User: The target is a bacterial pyridoxamine 5'-phosphate oxidase N-terminal domain-containing protein.

Target sequence: MDGIPQQAKLKLESQRNIWLATTRPNNRPHLVPVWFAWYHGKIYVCVEPGSVKARNIERLAEVVLALEEGVHPVICEGKAAAVPPPWPEALSVIFKQKYDWEISIDTQYTRLLEITPQKWLVW

Starting nanobody, numbered sequentially like the target: QLQLVESGGGLVQAGGSMRLSCAASGSVINKYMGWHRQAPGKQRELVAAIIGSRTEYDDSVKGRFTISRDNTKNTVYLQMNSLKVEDTAVYYCARLEPGHPDNPAYWGQGTQVTVSS

Co-folded model of the target and the binder:
Amino acid sequence: MDGIPQQAKLKLESQRNIWLATTRPNNRPHLVPVWFAWYHGKIYVCVEPGSVKARNIERLAEVVLALEEGVHPVICEGKAAAVPPPWPEALSVIFKQKYDWEISIDTQYTRLLEITPQKWLVW
Amino acid sequence: QLQLVESGGGLVQAGGSMRLSCAASGSVINKYMGWHRQAPGKQRELVAAIIGSRTEYDDSVKGRFTISRDNTKNTVYLQMNSLKVEDTAVYYCARLEPGHPDNPAYWGQGTQVTVSS
């Protein structure tokens, strides 16, 4: 379905941080680690509206995500889009289980981004 | 923005204890909060973090420091026991960013902790 090995899917489920690359208005890169959920073949990130990553994505939705390990990397090239409320309950469950974080009641991280994978680099 | 004010620092002898407080201008429930410190000539480093019931500690302070919060007072605490001279630093309360705790967007003014031998 998404064409990646089961080992990579297990890493996406269990690993806590993923690096998010976005493009600034001056075309320079921006790279930060974020918390994320893997759900139905897509990656979800809850961000603060007006943050650098959020503003970058509003301008240019193409992003790259990478898990931390470089020997057997999991890299996703994808497009980000905001998820309108109400958010799927399953995402709240994943973030609560993974981080003890209740995204549905957060008053600061109020934008949920859905990254649809377009290309995987996994080896 | 969440305003953060630290208090409780001062001079303490090695082996002693001290509790730092961070008064927040709003709720700390479900917020990723933490303490950083900056020793003379060093970069600011994360010491302890809390979200929900989960806590995280730098290895250098595990077993000696405890982060906690009082949701009714909108306050985050750092209990520091068995203090060492190398714990001397300015301690900062911060709202931490998910996935990105070493570079928070919101800081307090800091409180000096000095541990004498």

Advisor: Structures and outcomes alike are computed, so every verdict rests on a prediction rather than an assay.

User: For the nanobody's Tyr32→Arg variant, which way does predicted binding move?

Advisor: Sharply downward. In the starting parent, this CDR1 tyrosine rests against the target's Trp35, and with arginine no reliable complex is predicted. A flexible, charged side chain is probably a poor substitute for an aromatic ring beside tryptophan.

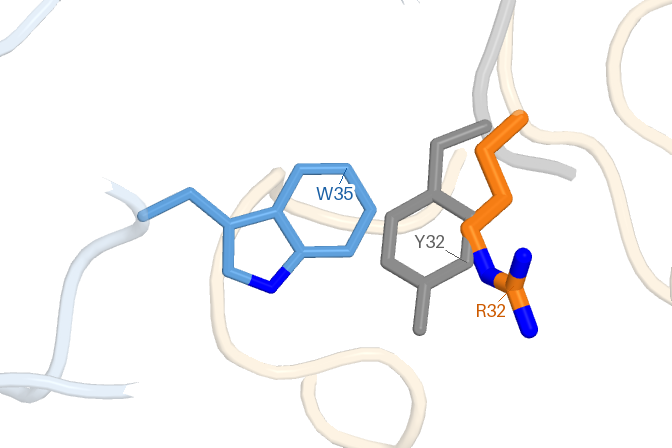
Tyr32→Arg beside target Trp35, with the old side chain gray, the new one orange and the target blue. Throughout, dashed lines are the polar contacts of just the one model drawn; the text goes by what most predictions agree on, which may be fewer bonds.

User: Would Glu97→Asp be expected to mature affinity?

Advisor: No, it erodes predicted affinity badly. Glu97, in the binder's CDR3, forms a salt bridge with target Lys53, despite lying near the target's acidic Glu48. The variant has no dependable placement. Aspartate keeps the charge but is one carbon shorter, so reach may matter.

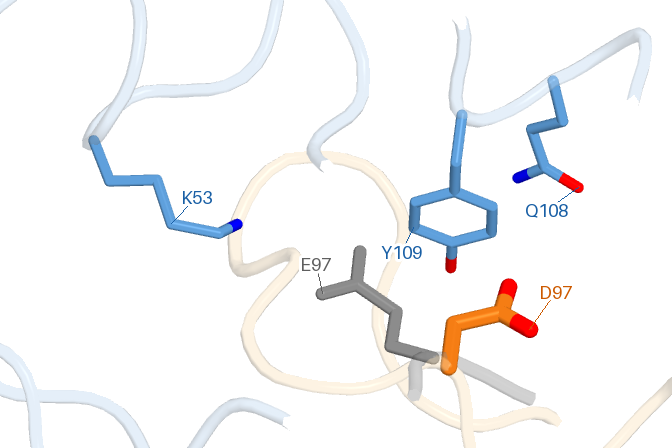
Glu97→Asp with target Lys53, Gln108 and Tyr109.

User: What is the predicted effect of Glu97→Trp on binding?

Advisor: Strongly negative. Tryptophan removes the charge that pairs with target Lys53 and adds a bulky ring. Either could be responsible, and the modelled complex is too uncertain to separate them.

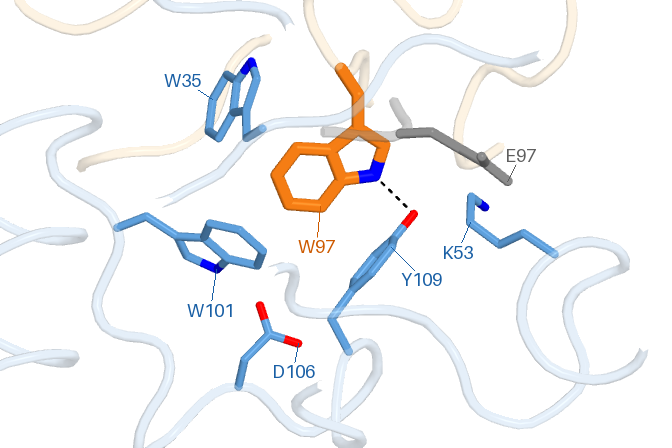
Glu97→Trp with target Trp35, Lys53, Trp101, Asp106 and Tyr109.

User: Weaker or stronger in the predictions: the binder with Gly99→Met?

Advisor: Much weaker. The parent's CDR3 glycine only grazes target Asn17, Pro33, Val34 and Trp35, and the variant finds no convincing fit. There may be no room for a side chain, or the loop may need glycine's unusual backbone freedom.

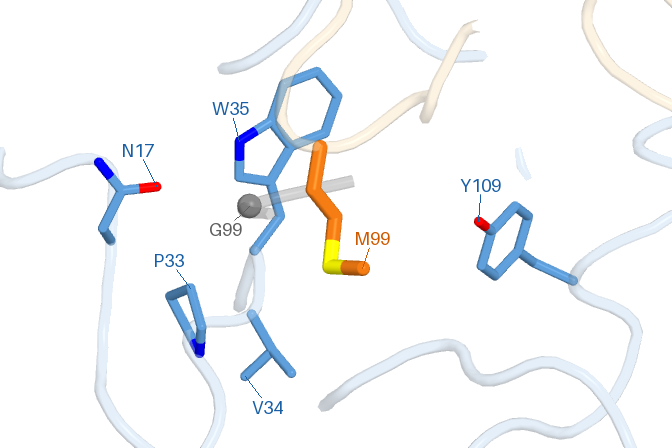
Gly99→Met with target Asn17, Pro33, Val34, Trp35 and Tyr109.

User: In which direction does Asn30→Met take binding?

Advisor: Predicted binding deteriorates greatly. Asn30 in the binder's CDR1 lies against target Glu102 and hydrogen-bonds to its backbone. Methionine lacks the amide for that bond, which may be why the variant cannot be placed with confidence.

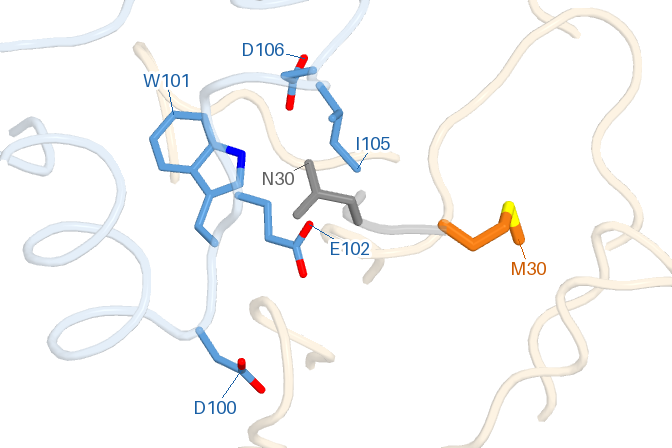
Asn30→Met, overlaid on the parent's pose, with target Asp100, Trp101, Glu102, Ile105 and Asp106.

User: Would His100→Phe count as an affinity-maturing change?

Advisor: Yes, predicted affinity rises greatly, and this variant becomes the parent. Both rings at this CDR3 position sit against target Val32 and Pro33, but phenylalanine is more hydrophobic and probably suits that nonpolar patch better. Elsewhere, binder Asn30 gains contact with target Ile105.

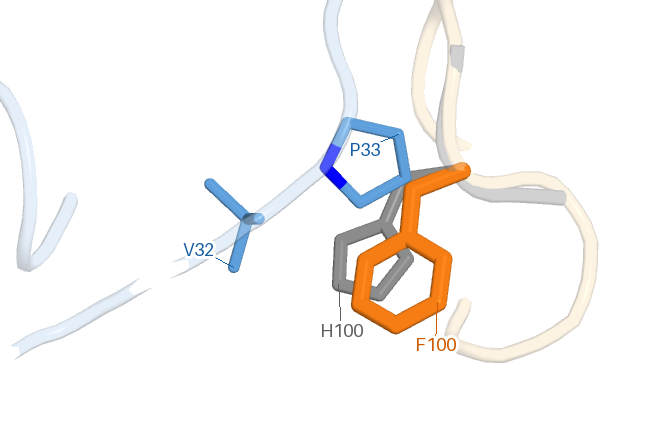
His100→Phe with target Val32 and Pro33.

User: What is the modelled effect of Asp102→Gly on binding?

Advisor: Positive. The change joins Phe100 in the parent. Neither residue at this CDR3 position keeps a steady hold on the target, so contacts do not explain the gain. Glycine might let the loop settle more comfortably.

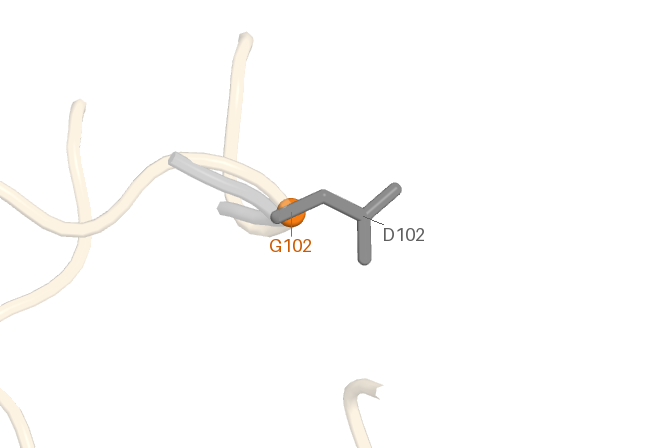
Asp102→Gly, with no target residue close enough to be drawn.

User: Is the binder with Phe100→Ile expected to be weaker or stronger?

Advisor: Far weaker. Where phenylalanine covers target Val32 and Pro33, isoleucine only brushes Pro33. The parent's backbone hydrogen bond from Gly99 to target Asn17 also disappears. Hydrophobicity alone seems insufficient, and the patch may need a flat ring.

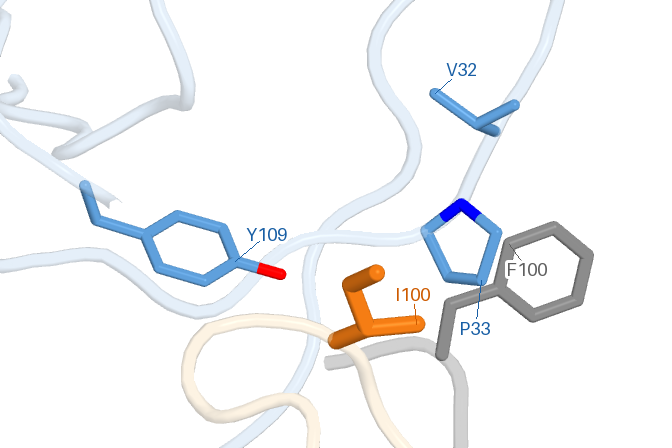
Phe100→Ile with target Val32, Pro33 and Tyr109.

User: Which way does binding go with Gly99→Phe?

Advisor: Steeply downward in the prediction. The parent's glycine brings its backbone close enough to bond with target Asn17, while the variant yields no trustworthy complex. As with methionine, a large side chain probably crowds that approach or distorts the loop.

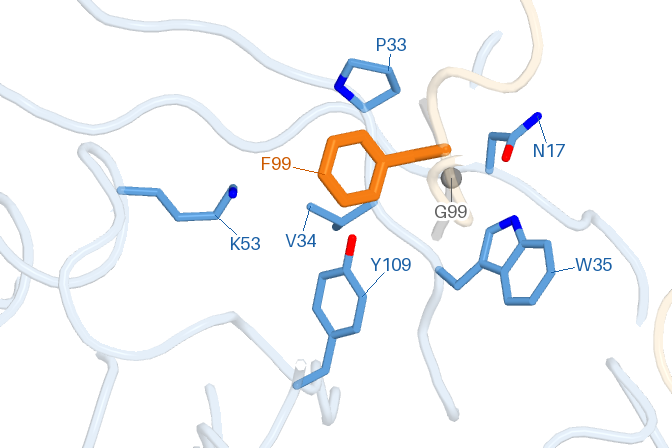
Gly99→Phe with target Asn17, Pro33, Val34, Trp35, Lys53 and Tyr109.

User: Does Ile51→Tyr mature affinity?

Advisor: No, it erodes predicted affinity. Ile51 in the binder's CDR2 nestles against target Trp35 and Trp101. Tyrosine keeps both contacts and also touches target Asp100, but binder Ser53 loses a hydrogen bond to that same aspartate. The larger side chain may disturb its neighbor's geometry.

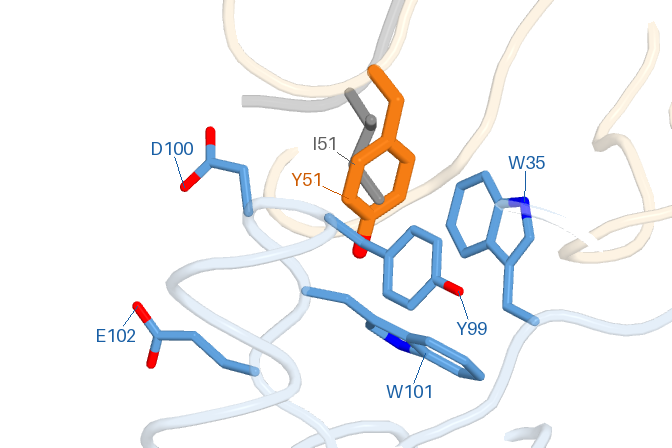
Ile51→Tyr with target Trp35, Tyr99, Asp100, Trp101 and Glu102.

User: What effect does Asn30→Gln have on computed binding?

Advisor: A very negative one. Glutamine keeps the hydrogen bond to the backbone of target Glu102 but stops packing against that residue and Ile105. Binder Ile51 also loses target Trp101, and binder Ser53 loses its bonds to target Asp100. New contacts from binder Leu2, Ser27 and Lys31, to target Gln108, Thr107 and Asp100 respectively, do not compensate. The extra length appears to shift how the nanobody sits.

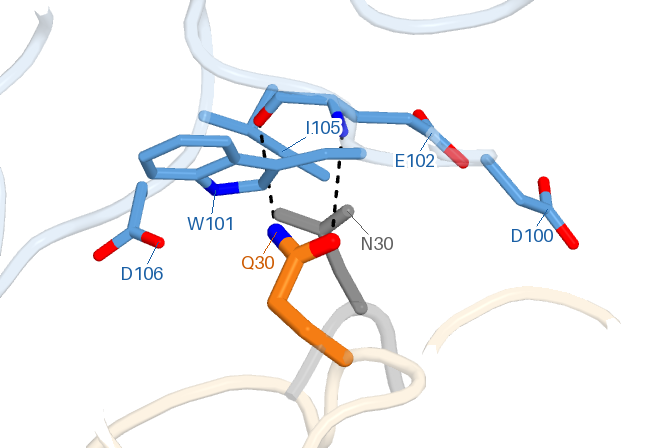
Asn30→Gln with target Asp100, Trp101, Glu102, Ile105 and Asp106.

User: Weaker or stronger: the binder with Ala105→Asp?

Advisor: Stronger, by prediction, and the parent takes up this change. The CDR3 alanine has no lasting target contact, whereas aspartate hydrogen-bonds to target Gln108 and Tyr109. Those bonds seem to outweigh both the nearby negative charge of target Glu48 and the loss of binder Glu97's hydrogen bond to target Tyr109.

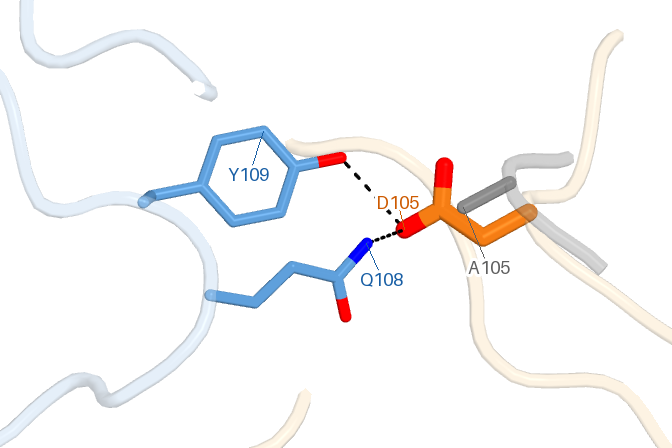
Ala105→Asp with target Gln108 and Tyr109.

User: For Arg95→Ser, what is the direction of any change in binding?

Advisor: Downward: modelled binding deteriorates severely. The parent's CDR3 arginine makes a salt bridge with target Asp106 and a hydrogen bond with target Gln108. Serine, short and uncharged, probably cannot replace either, and the variant's position on the target is uncertain.

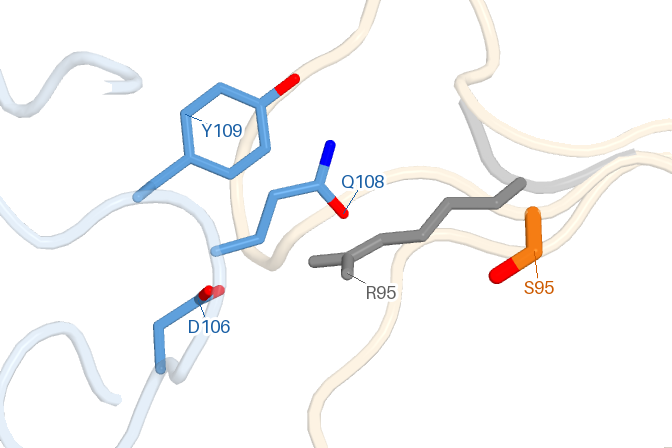
Arg95→Ser, overlaid on the parent's pose, with target Asp106, Gln108 and Tyr109.

User: Would Pro101→Tyr be considered affinity-maturing?

Advisor: No, predicted affinity falls a long way, and no clear binding arrangement emerges. This binder proline has no consistent target partner, so lost contacts offer no explanation. Its rigid ring may help shape CDR3 and present the adjacent Phe100.

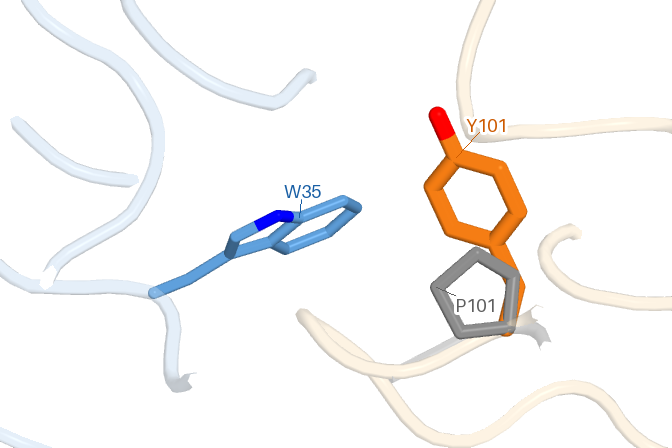
Pro101→Tyr with target Trp35.

User: Briefly, what is the predicted effect of Gly99→Leu on binding?

Advisor: Heavily negative. In the parent, the glycine backbone bonds to target Asn17, and with leucine the complex is no longer reliably modelled. Methionine, phenylalanine and leucine all fare alike, suggesting that bulk is unwelcome here whatever its shape.

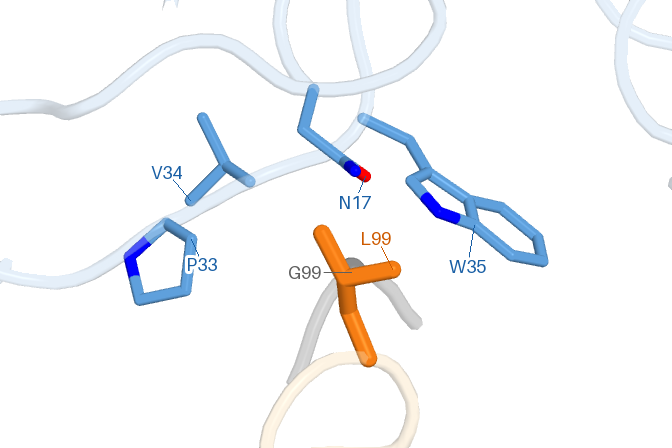
Gly99→Leu with target Asn17, Pro33, Val34 and Trp35.

User: Does Tyr32→Asp make predicted binding weaker or stronger?

Advisor: Much weaker. The binder gives up the ring that meets target Trp35, and its placement becomes doubtful. Since arginine also does badly here, the likely problem is lost aromatic packing, whichever charge replaces it.

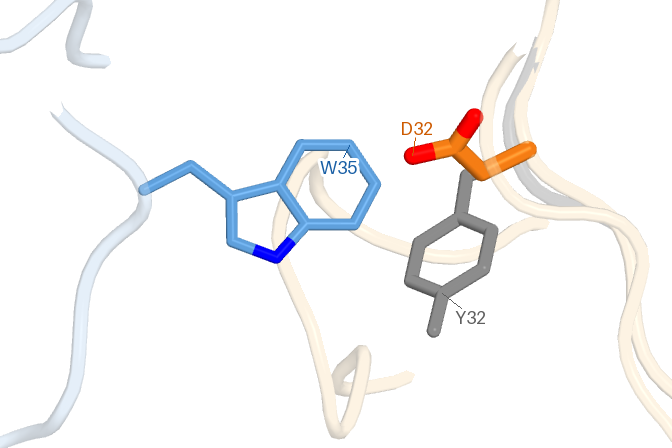
Tyr32→Asp, overlaid on the parent's pose, with target Trp35.

User: Which way does Asp105→Lys move binding?

Advisor: Predicted binding drops sharply. Lysine forms a salt bridge with target Glu48, which also gains a hydrogen bond from binder Tyr106, but aspartate's bonds to target Gln108 and Tyr109 are gone. Over in CDR2, binder Arg54 loses contacts with target Gln97 and Asp100, and binder Glu56 loses its salt bridge to target Arg16. The new charge pair may draw the nanobody away from a better arrangement.

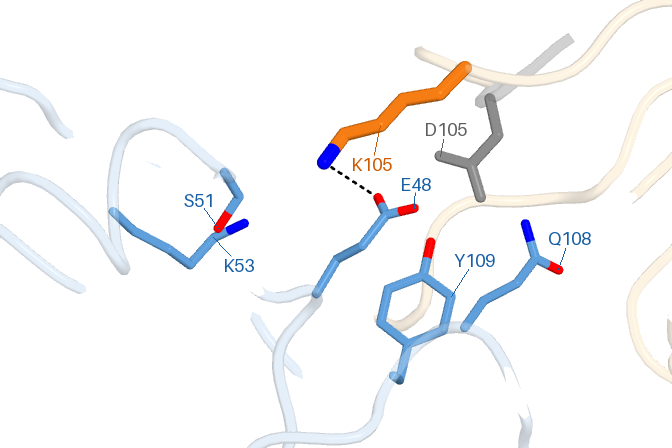
Asp105→Lys with target Glu48, Ser51, Lys53, Gln108 and Tyr109.

User: Is Phe100→Tyr an affinity-maturing change?

Advisor: No, predicted affinity stays about flat, and the parent keeps phenylalanine. Tyrosine lies against target Val32 and Pro33 just as phenylalanine does. The six-membered ring seems to do the work, with the hydroxyl making little difference.

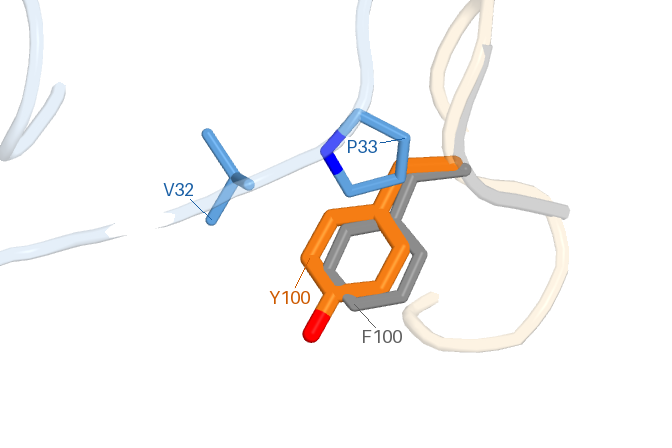
Phe100→Tyr with target Val32 and Pro33.

User: What is the expected effect of Pro98→Ser on binding?

Advisor: Strongly negative. This proline in the binder's CDR3 sits among target Trp35, Trp101 and Tyr109, and the serine variant has no well-defined fit. Proline stacks well against aromatic rings and stiffens loops, so a small polar replacement may sacrifice both packing and shape.

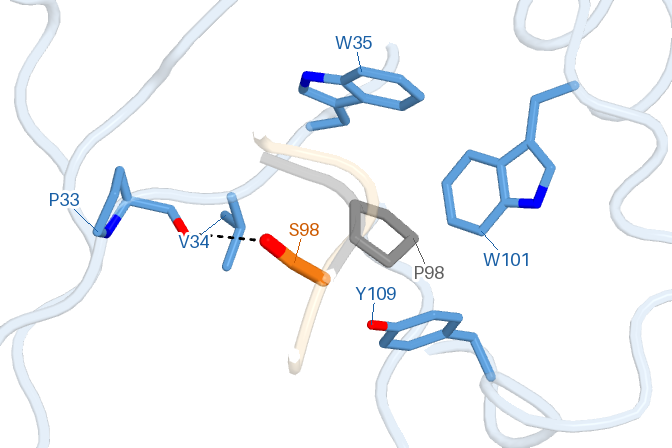
Pro98→Ser with target Pro33, Val34, Trp35, Trp101 and Tyr109.

User: Which variant ranks highest overall?

Advisor: The one carrying His100→Phe + Asp102→Gly + Ala105→Asp. It is predicted to bind far better than the starting nanobody, and its interface is modelled with confidence.

Its sequence: QLQLVESGGGLVQAGGSMRLSCAASGSVINKYMGWHRQAPGKQRELVAAIIGSRTEYDDSVKGRFTISRDNTKNTVYLQMNSLKVEDTAVYYCARLEPGFPGNPDYWGQGTQVTVSS

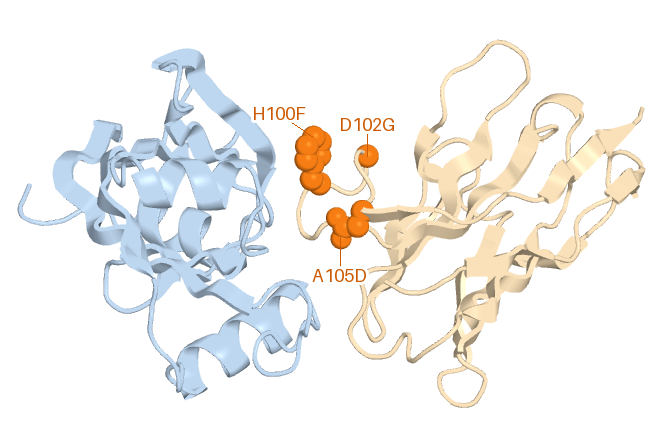
The whole final complex, with the target pale blue, the binder pale orange and the side chains that differ from the start as orange spheres.

User: What does this target want from a binder?

Advisor: The predictions favor close nonpolar packing around the target's aromatic residues. Binder Tyr32, Ile51 and Pro98 all meet target Trp35, and the latter two also reach target Trp101. Beside them, the target's Val32 and Pro33 are best served by phenylalanine or tyrosine at binder position 100. The same binder loop does best with glycine at 99, whose backbone bonds to target Asn17, along with proline at 101 and glycine at 102, which may act through loop shape.

Around that core, the predictions favor polar side chains of particular length and charge. Binder Arg95 pairs with target Asp106, binder Glu97 with target Lys53, and binder Asp105 with target Gln108 and Tyr109, while binder Asn30 bonds to the backbone of target Glu102. The binder's Ser53, Arg54 and Glu56 add contacts from CDR2, though no variant tests them directly.

In the binder, the predictions argue against bulk at 99, tyrosine at 51, a charge in place of the ring at 32, isoleucine at 100, and giving up Pro98, Pro101 or the charges at 95, 97 and 105. Even conservative swaps call for care, since one carbon more at Asn30 or one fewer at Glu97 greatly weakens predicted binding.